Side-chain replacements in a minibinder against a recombinase domain

The starting design is a largely helical minibinder of 63 residues, and modelling finds no reliable way to seat it on its target, a resolvase/invertase-type recombinase catalytic domain-containing protein from Eubacteriales.

Target sequence: MPKCCLYCRVDGASTESNRLAMNQQLTALRSLAGQLGFSISAEMLQYESGLDANRQSIRTLIRDARHGVYDRVLVMNGDRLARDAEGLAAIGEKLTAAGVWFYCPDGEIDLAPAYSHGYFRVATMEQTM

Starting binder sequence: MIDEILRQFPLTESERRAFREKLEAFARLPGGAEIVERAAAKFDPGPNPARILRRVAEAFRAQ

The predicted pose of the binder on its target:
């Protein structure tokens, strides 16, 4: 059974409004994990800005992936991982190298090709040669 | 043969389909085993993507 991490993030402090928004994310991702048949090995609930792509929650996420704690990440969207495209690509590249697949509630994650298709880039390059 | 290897790993149907499509394209190329090994080197060695790719490269060489 594939193991997943639910990564939830809301900008700002743990106010009552932000806790409600967080619970909505967590509920949706738990439902998605059940629909996909994934075992939930971690739930990360972060009240923080997504502007720092090297924040401690991201370092923990990557470290746990490298240690085999999970091999699927469920997020509401890419903005939960990073607020900017460069940061998202960097996080995606590291998680993809660790063997992680990404999913969101709108179906299978259509992540930016650079970080969801890292191991498929060899085929593309060889075809153009 | 590619499908037989992929079934040994805990993949979803969509993940298996994505791997199969890419690996079948490599099977048609001269030096496909070497190409697959170079792709495997881009992943950490323990996680399943590298393990799948190494098994496929071995199978390509056995044929």
């Amino acid at each position: 059974m594939p193991k997943c991490c639910l990564y939830c993030r809301v900008d700002g402090a743990s106010t009552e409004s932000n806790r409600l928004a967080m619970n909505q994310q967590l509920t949706a991702l738990r439902s998605l994990a059940g629909q996909l048949g994934f075992s939930i090995s971690a739930e990360m609930l972060q009240y923080e800005s997504g502007l720092d792509a090297n924040r401690q929650s991201i370092r923990t996420l990557i470290r746990d992936a490298r240690h085999g704690v999970y091999d699927r990440v469920l997020v509401m969207n890419g903005d939960r991982l990073a607020r900017d495209a460069e940061g998202l690509a960097a996080i995606g590249e590291k998680l993809t190298a660790a063997g992680v697949w990404f999913y969101c509630p709108d179906g299978e994650i259509d992540l930016a090709p650079a970080y969801s298709h890292g191991y498929f880039r060899v085929a593309t390059m060889e075809q153009t040669m | 043969m590619i499908d037989e290897i992929l079934r040994q790993f805990p993949l979803t149907e969509s993940e298996r389909r994505a791997f199969r499509e890419k690996l079948e394209a490599f099977a048609r190329l001269p030096g496909g085993a070497e190409i697959v090994e170079r792709a495997a080197a881009k992943f950490d060695p323990g996680p399943n993507p590298a393990r799948i790719l190494r098994r496929v490269a071995e199978a390509f060489r056995a044929q």

All structures and binding effects described here are computed estimates that only experiment could confirm. Each design makes replacements in the baseline, the best binder so far, and is compared with it.

The first design, p.Ser14Pro + p.Arg17Lys + p.Phe19Ala, is flagged for a predicted loss of affinity. All three positions lie in the binder's second helix, and neither version docks convincingly. Proline can strain a helix and alanine removes hydrophobic bulk, but their effects cannot be separated here.

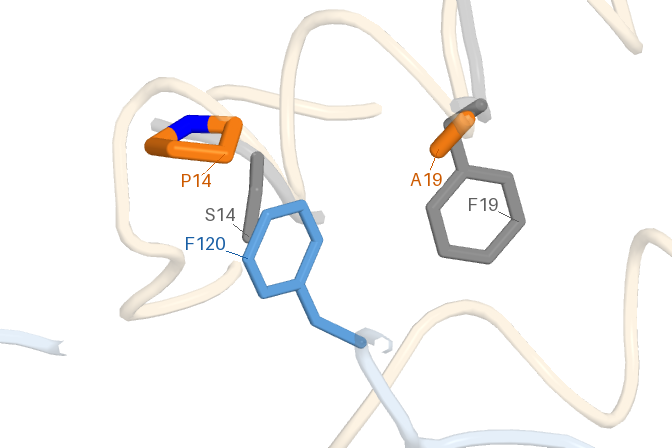
Replacements p.Phe19Ala and p.Ser14Pro near target Phe120, with the old binder laid onto the new pose; in close-ups, old side chains are gray, new ones orange and target residues blue. In every panel, a dashed line is a polar contact in that particular model; the text counts only contacts that most of the models share.

For p.Glu15Asp + p.Phe26Tyr + p.Leu29Glu, the computed verdict is detrimental. The design shortens an acid and adds a hydroxyl in the second helix, then puts a charge in the following loop. Its placement remains uncertain, so no contact explains the decline.

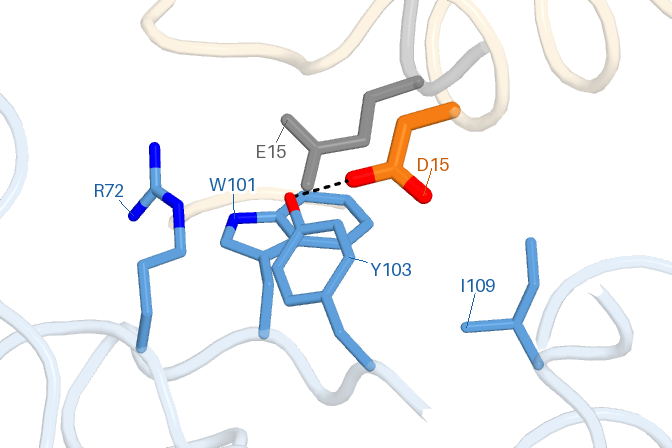
Replacement p.Glu15Asp with target Arg72, Trp101, Tyr103 and Ile109.

The predicted affinity conferred by p.Phe19Arg trails that of the baseline. Exchanging an aromatic ring for a long, positive side chain does not by itself settle the binder on the target.

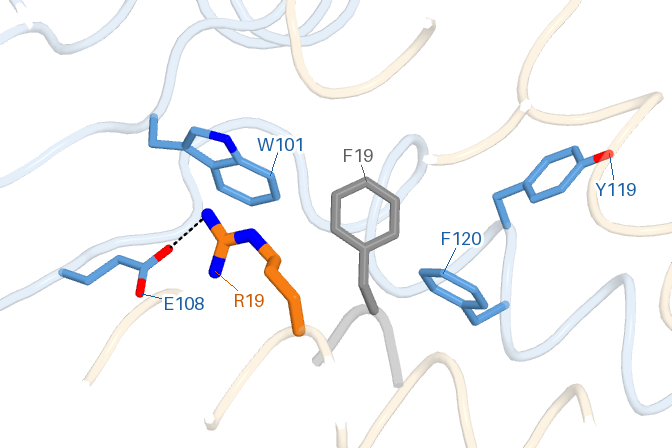
Replacement p.Phe19Arg with target Trp101, Glu108, Tyr119 and Phe120.

Modelled engagement of the target by the p.Ala18Arg variant persists about unchanged. The second helix tolerates a charge here, but no dependable pose emerges, and the replacement is not kept.

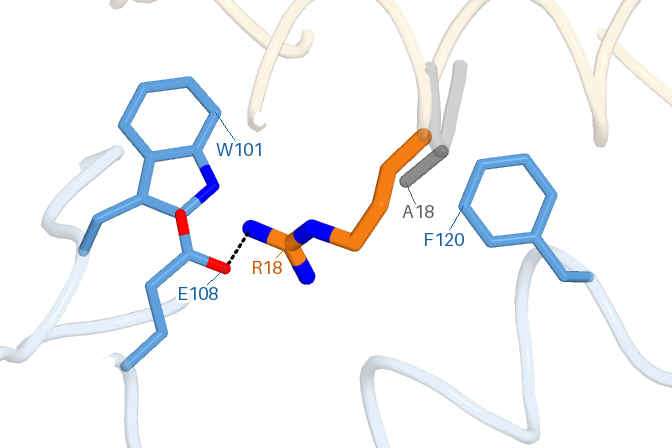
Replacement p.Ala18Arg with target Trp101, Glu108 and Phe120.

The complex bearing p.Glu15Lys is predicted to be looser than with the baseline. This reverses a charge on the second helix, though there is still no defined interface to interpret.

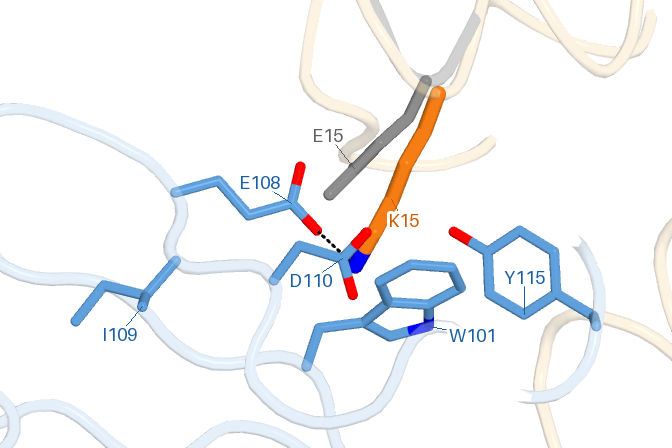
Replacement p.Glu15Lys with target Trp101, Glu108 and Asp110, the old binder laid onto the new pose.

The flag on p.Phe26Ile indicates little predicted effect on affinity. One hydrophobic side chain replaces another, docking stays unresolved, and the starting design remains the baseline.

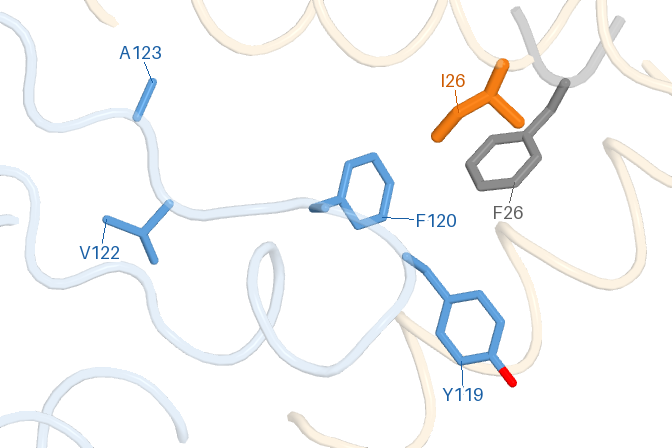
Replacement p.Phe26Ile with target Tyr119, Phe120, Val122 and Ala123.

For p.Ala18Arg + p.Phe19Arg + p.Lys42Tyr, the computed verdict is beneficial, and this design becomes the baseline. A defined pose now appears. Both arginines form salt bridges with target Glu108, while binder Arg18 also hydrogen-bonds to target Tyr103 and binder Arg19 lies against target Trp101. In the third helix, binder Tyr42 rests on target Tyr115. Arginine suits an acid flanked by aromatic rings because it offers both charge and a flat packing surface. Yet neither arginine helps alone, so the gain may come from the tyrosine or from the combination.

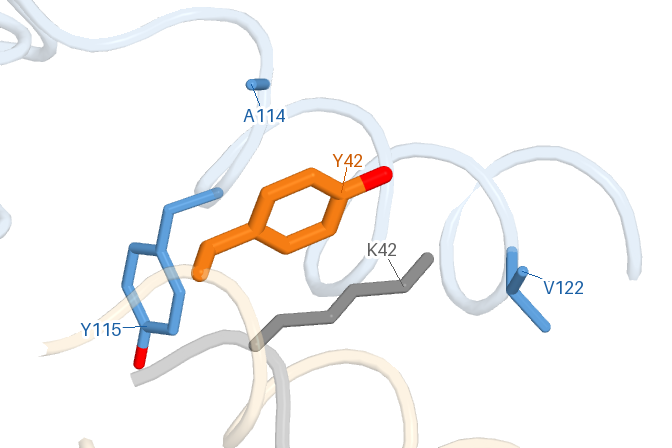
Replacement p.Lys42Tyr with target Ala114, Tyr115 and Val122.

The predicted affinity conferred by p.Ala25Val + p.Tyr42Gln + p.Phe43Lys falls far below that of the baseline, and the pose dissolves. Binder Ala25 has no consistent partner, but binder Tyr42 and Phe43 both meet target Tyr115, with the phenylalanine also covering target Thr96. Losing both rings to polar side chains is a plausible cause, although no replacement is isolated.

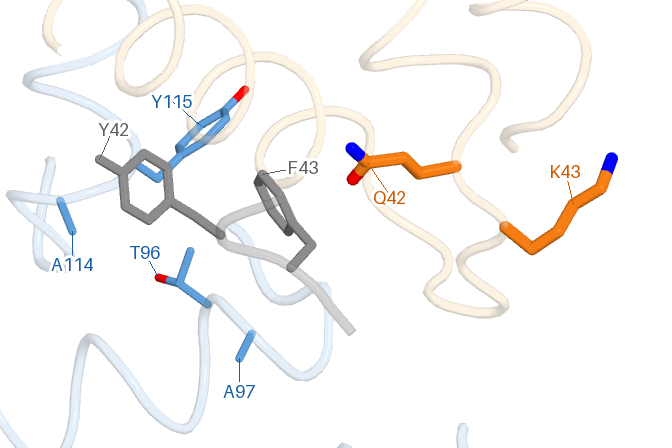
Replacements p.Tyr42Gln and p.Phe43Lys with target Thr96, Ala97 and Tyr115, the variant laid onto the earlier pose.

Modelled engagement by the p.Phe43Trp variant wanes sharply, leaving no reliable pose. In the baseline, this loop residue fits against target Thr96 and Tyr115. Tryptophan preserves aromatic character, so its greater size is the likely difficulty.

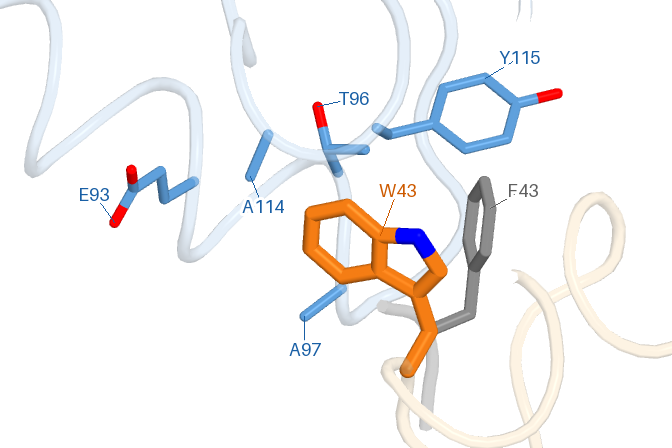
Replacement p.Phe43Trp with target Thr96, Ala97 and Tyr115, the variant laid onto the earlier pose.

The complex bearing p.Arg19Leu is expected to be looser than with the baseline, and its arrangement becomes uncertain. Leucine could in principle cover target Trp101, but it cannot pair with target Glu108. Arginine's charge therefore seems useful once the surrounding interface exists.

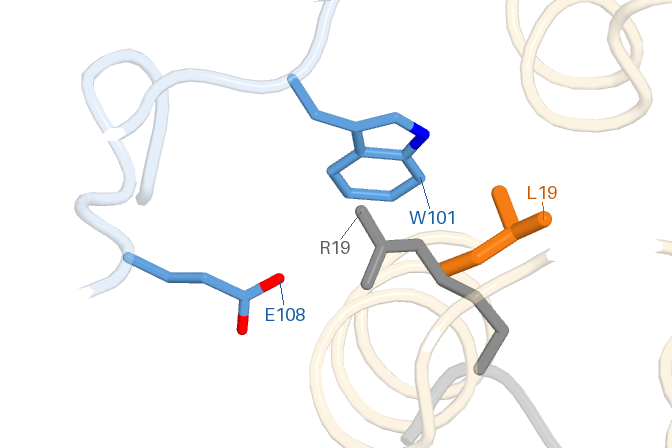
Replacement p.Arg19Leu with target Trp101 and Glu108.

The p.Asp44Tyr design is flagged for a large predicted loss of affinity and no longer docks clearly. In the baseline, binder Asp44 sits in a loop against target Ala97, and their backbones share a hydrogen bond. A bulky ring may be incompatible with that close approach.

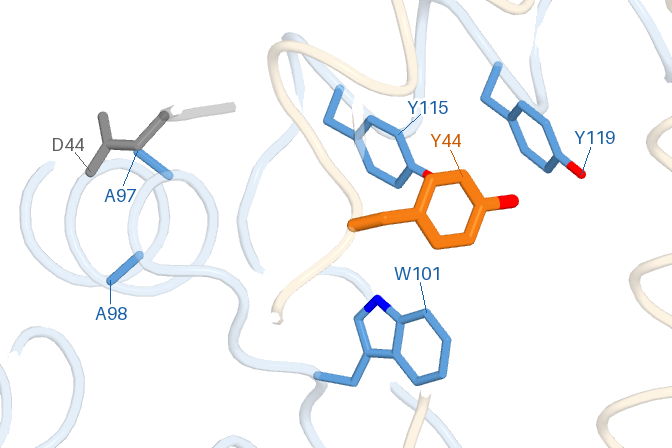
Replacement p.Asp44Tyr with target Ala97, Ala98 and Trp101, the variant laid onto the earlier pose.

For p.Phe43Leu, the computed verdict is beneficial, and the replacement joins the baseline. The pose shifts, with leucine keeping the contact to target Thr96 but giving up target Tyr115. Together with the tryptophan result, this suggests that a smaller hydrophobic side chain lets the loop settle more comfortably.

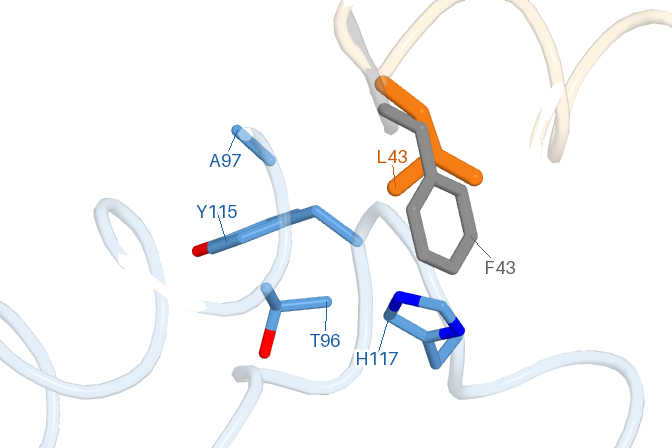
Replacement p.Phe43Leu with target Thr96, Ala97 and Tyr115.

The predicted affinity conferred by p.Arg19Ile + p.Phe26Tyr + p.Leu53Ile trails the baseline's by a wide margin, with no trustworthy pose. The design removes the charge that pairs with target Glu108 and adds a hydroxyl to a ring lying against target Tyr119, Phe120 and Ala123. Binder Leu53, in the fourth helix, only grazes target Phe120 in the baseline. The loss echoes p.Arg19Leu, but any of the three replacements could contribute.

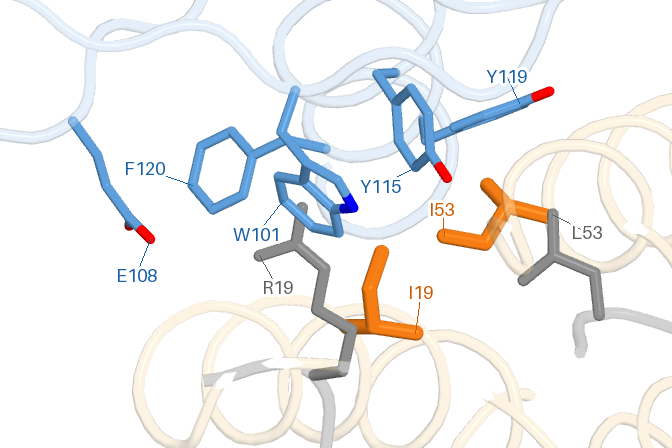
Replacements p.Arg19Ile and p.Leu53Ile with target Trp101, Glu108 and Phe120.

Modelled engagement by the p.Asp44Gln variant drops steeply. The pose that holds binder Asp44 against target Ala97, backbone to backbone, is no longer recovered. Glutamine is longer and uncharged, but the contacts do not reveal why this baseline accepts it so poorly.

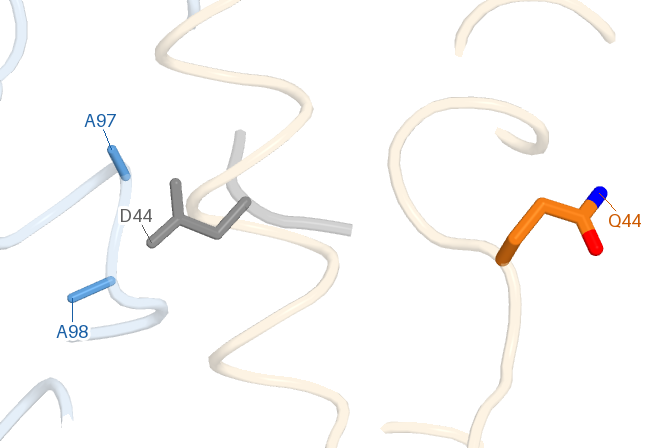
Replacement p.Asp44Gln with target Ala97 and Ala98, the variant laid onto the earlier pose.

The complex bearing p.Leu11Phe + p.Phe26Met + p.Pro49Val is predicted to be much looser than with the baseline. In a shifted pose, binder Phe11 retains the leucine's contact with target Trp101, but binder Met26 merely brushes the patch that phenylalanine covers. Binder Val49 loses the proline's contacts with target Gly99 and Trp101. Binder Arg18 also loses its salt bridge, and binder Tyr42 leaves target Tyr115. New contacts from binder Phe9 and Arg19 apparently cannot compensate.

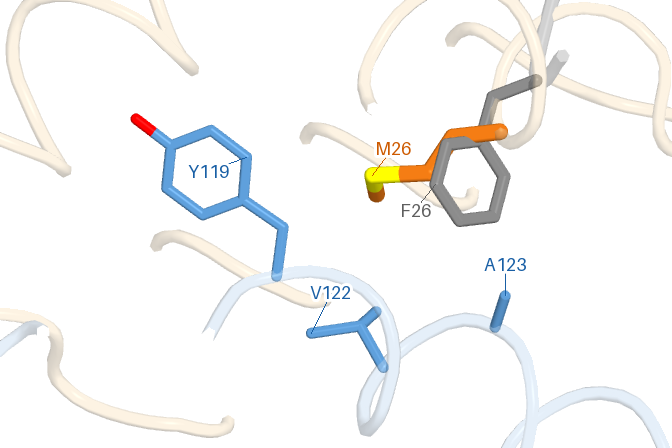
Replacement p.Phe26Met with target Tyr119, Val122 and Ala123, the old binder laid onto the new pose.

The p.Pro47Ser design is flagged for a large predicted gain in affinity and becomes the baseline. Proline at this loop position presses on target Ala98, whereas serine only skims target Ala97, Ala98 and Gly99. Meanwhile, binder Asp44 gains contact with target Ala98. Serine's light contacts hardly explain so large a gain; removing proline's backbone constraint may let the whole loop fit better.

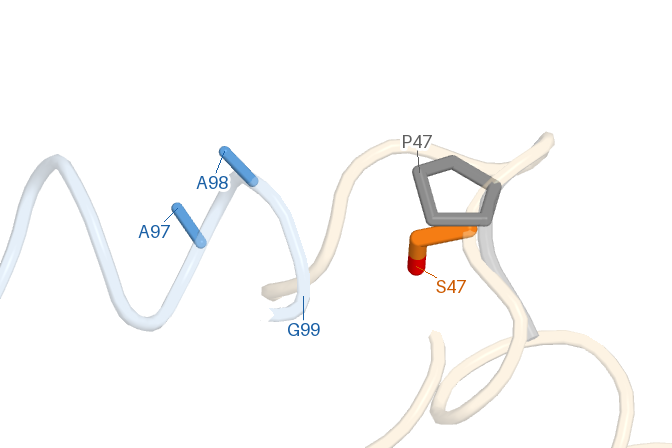
Replacement p.Pro47Ser with target Ala97, Ala98 and Gly99.

For the reversion p.Leu43Phe, the computed verdict is strongly detrimental. Leucine in this baseline touches target Thr96, Ala97 and Tyr115, while phenylalanine keeps only the first two. Although binder Tyr42 gains target Thr96, binder Asp44 loses target Ala98 and binder Pro49 loses target Trp101. The larger ring appears to disturb its neighbours, again favoring leucine.

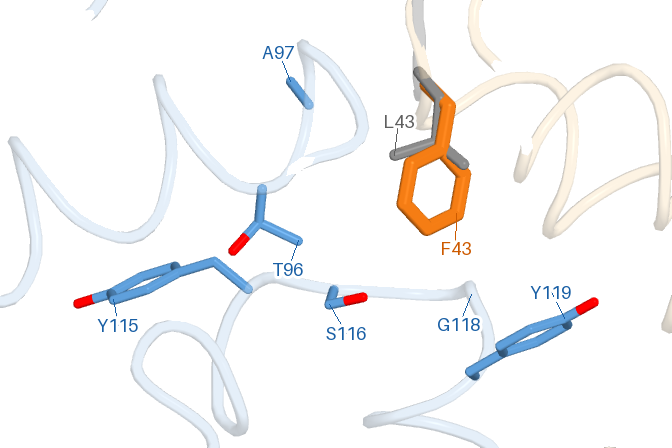
Replacement p.Leu43Phe with target Thr96, Ala97 and Tyr115.

The predicted affinity conferred by p.Arg18Trp + p.Tyr42Leu + p.Asp44Met is far below that of the baseline. The pose shifts, and binder Trp18 reaches target Leu32, Leu36, Tyr103 and Gly107, but both salt bridges to target Glu108 disappear. Binder Leu42 makes only glancing contact with target Tyr115 and Tyr119, and binder Met44 moves to target Thr96, losing the backbone hydrogen bond to target Ala97. The new hydrophobic contacts seem a poor exchange for these anchors.

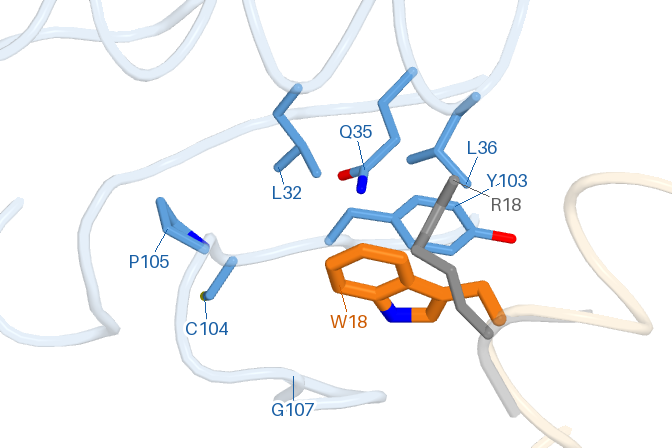
Replacement p.Arg18Trp with target Leu32, Leu36, Tyr103 and Gly107, the old binder laid onto the new pose.

Modelled engagement by the p.Asp44Gln variant, made on the present baseline, intensifies, and the replacement is kept. Glutamine preserves the backbone bond to target Ala97 and the contact with target Ala98, and also reaches target Arg66, hydrogen-bonding to its backbone. Binder Tyr42 gains a hydrogen bond to target Glu93 and binder Leu29 meets target Val122, though some contacts elsewhere lapse, including the bond from binder Arg18 to target Tyr103. The earlier glutamine design differs only in having proline at position 47, which suggests that serine there lets the loop use the longer side chain.

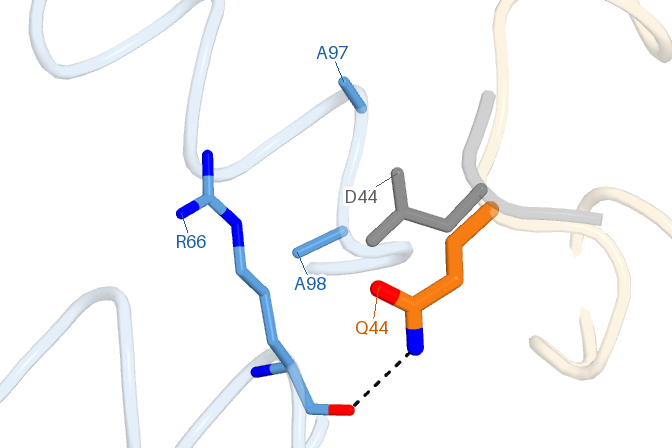
Replacement p.Asp44Gln with target Arg66, Ala97 and Ala98.

The best design overall carries p.Ala18Arg + p.Phe19Arg + p.Lys42Tyr + p.Phe43Leu + p.Asp44Gln + p.Pro47Ser. It is predicted to bind far better than the starting design, through a confidently modelled interface.

Final binder sequence: MIDEILRQFPLTESERRRRREKLEAFARLPGGAEIVERAAAYLQPGSNPARILRRVAEAFRAQ

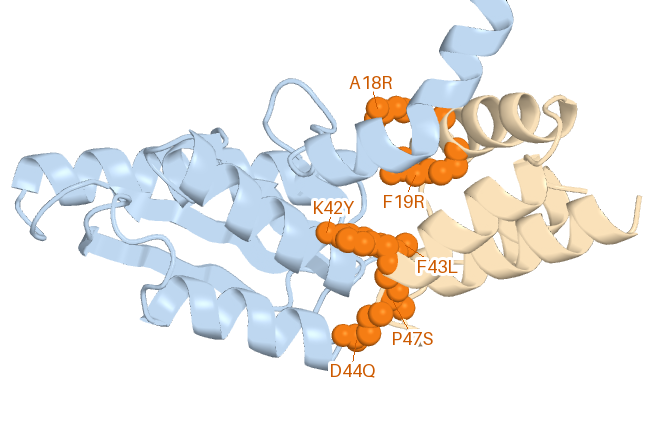
The whole final complex, with the target pale blue, the binder pale orange and side chains that differ from the start as orange spheres.

The predictions favor a binder that engages three regions of this target. At target Arg72, Trp101, Tyr103 and Glu108, they favor complementary charges that can also pack: arginines at binder positions 18 and 19, and glutamate at 15, which in the final model pairs with target Arg72 and hydrogen-bonds to target Tyr103. Binder Leu11 and Pro49 help cover target Trp101. Along target Tyr115 to Ala123, the final model places binder Phe26, Leu29, Ile35, Ala39 and Tyr42 against a largely aromatic and hydrophobic surface, with the tyrosine also bonding to target Glu93.

At target Thr96 to Gly99, the predictions favor a close-fitting loop, with leucine at binder position 43, serine at 47 and, only alongside that serine, glutamine at 44. They disfavor aromatic bulk at 43 or 44, hydrophobic substitutes for binder Arg19, and combinations that sacrifice the salt bridges to target Glu108 or the backbone hydrogen bond to target Ala97.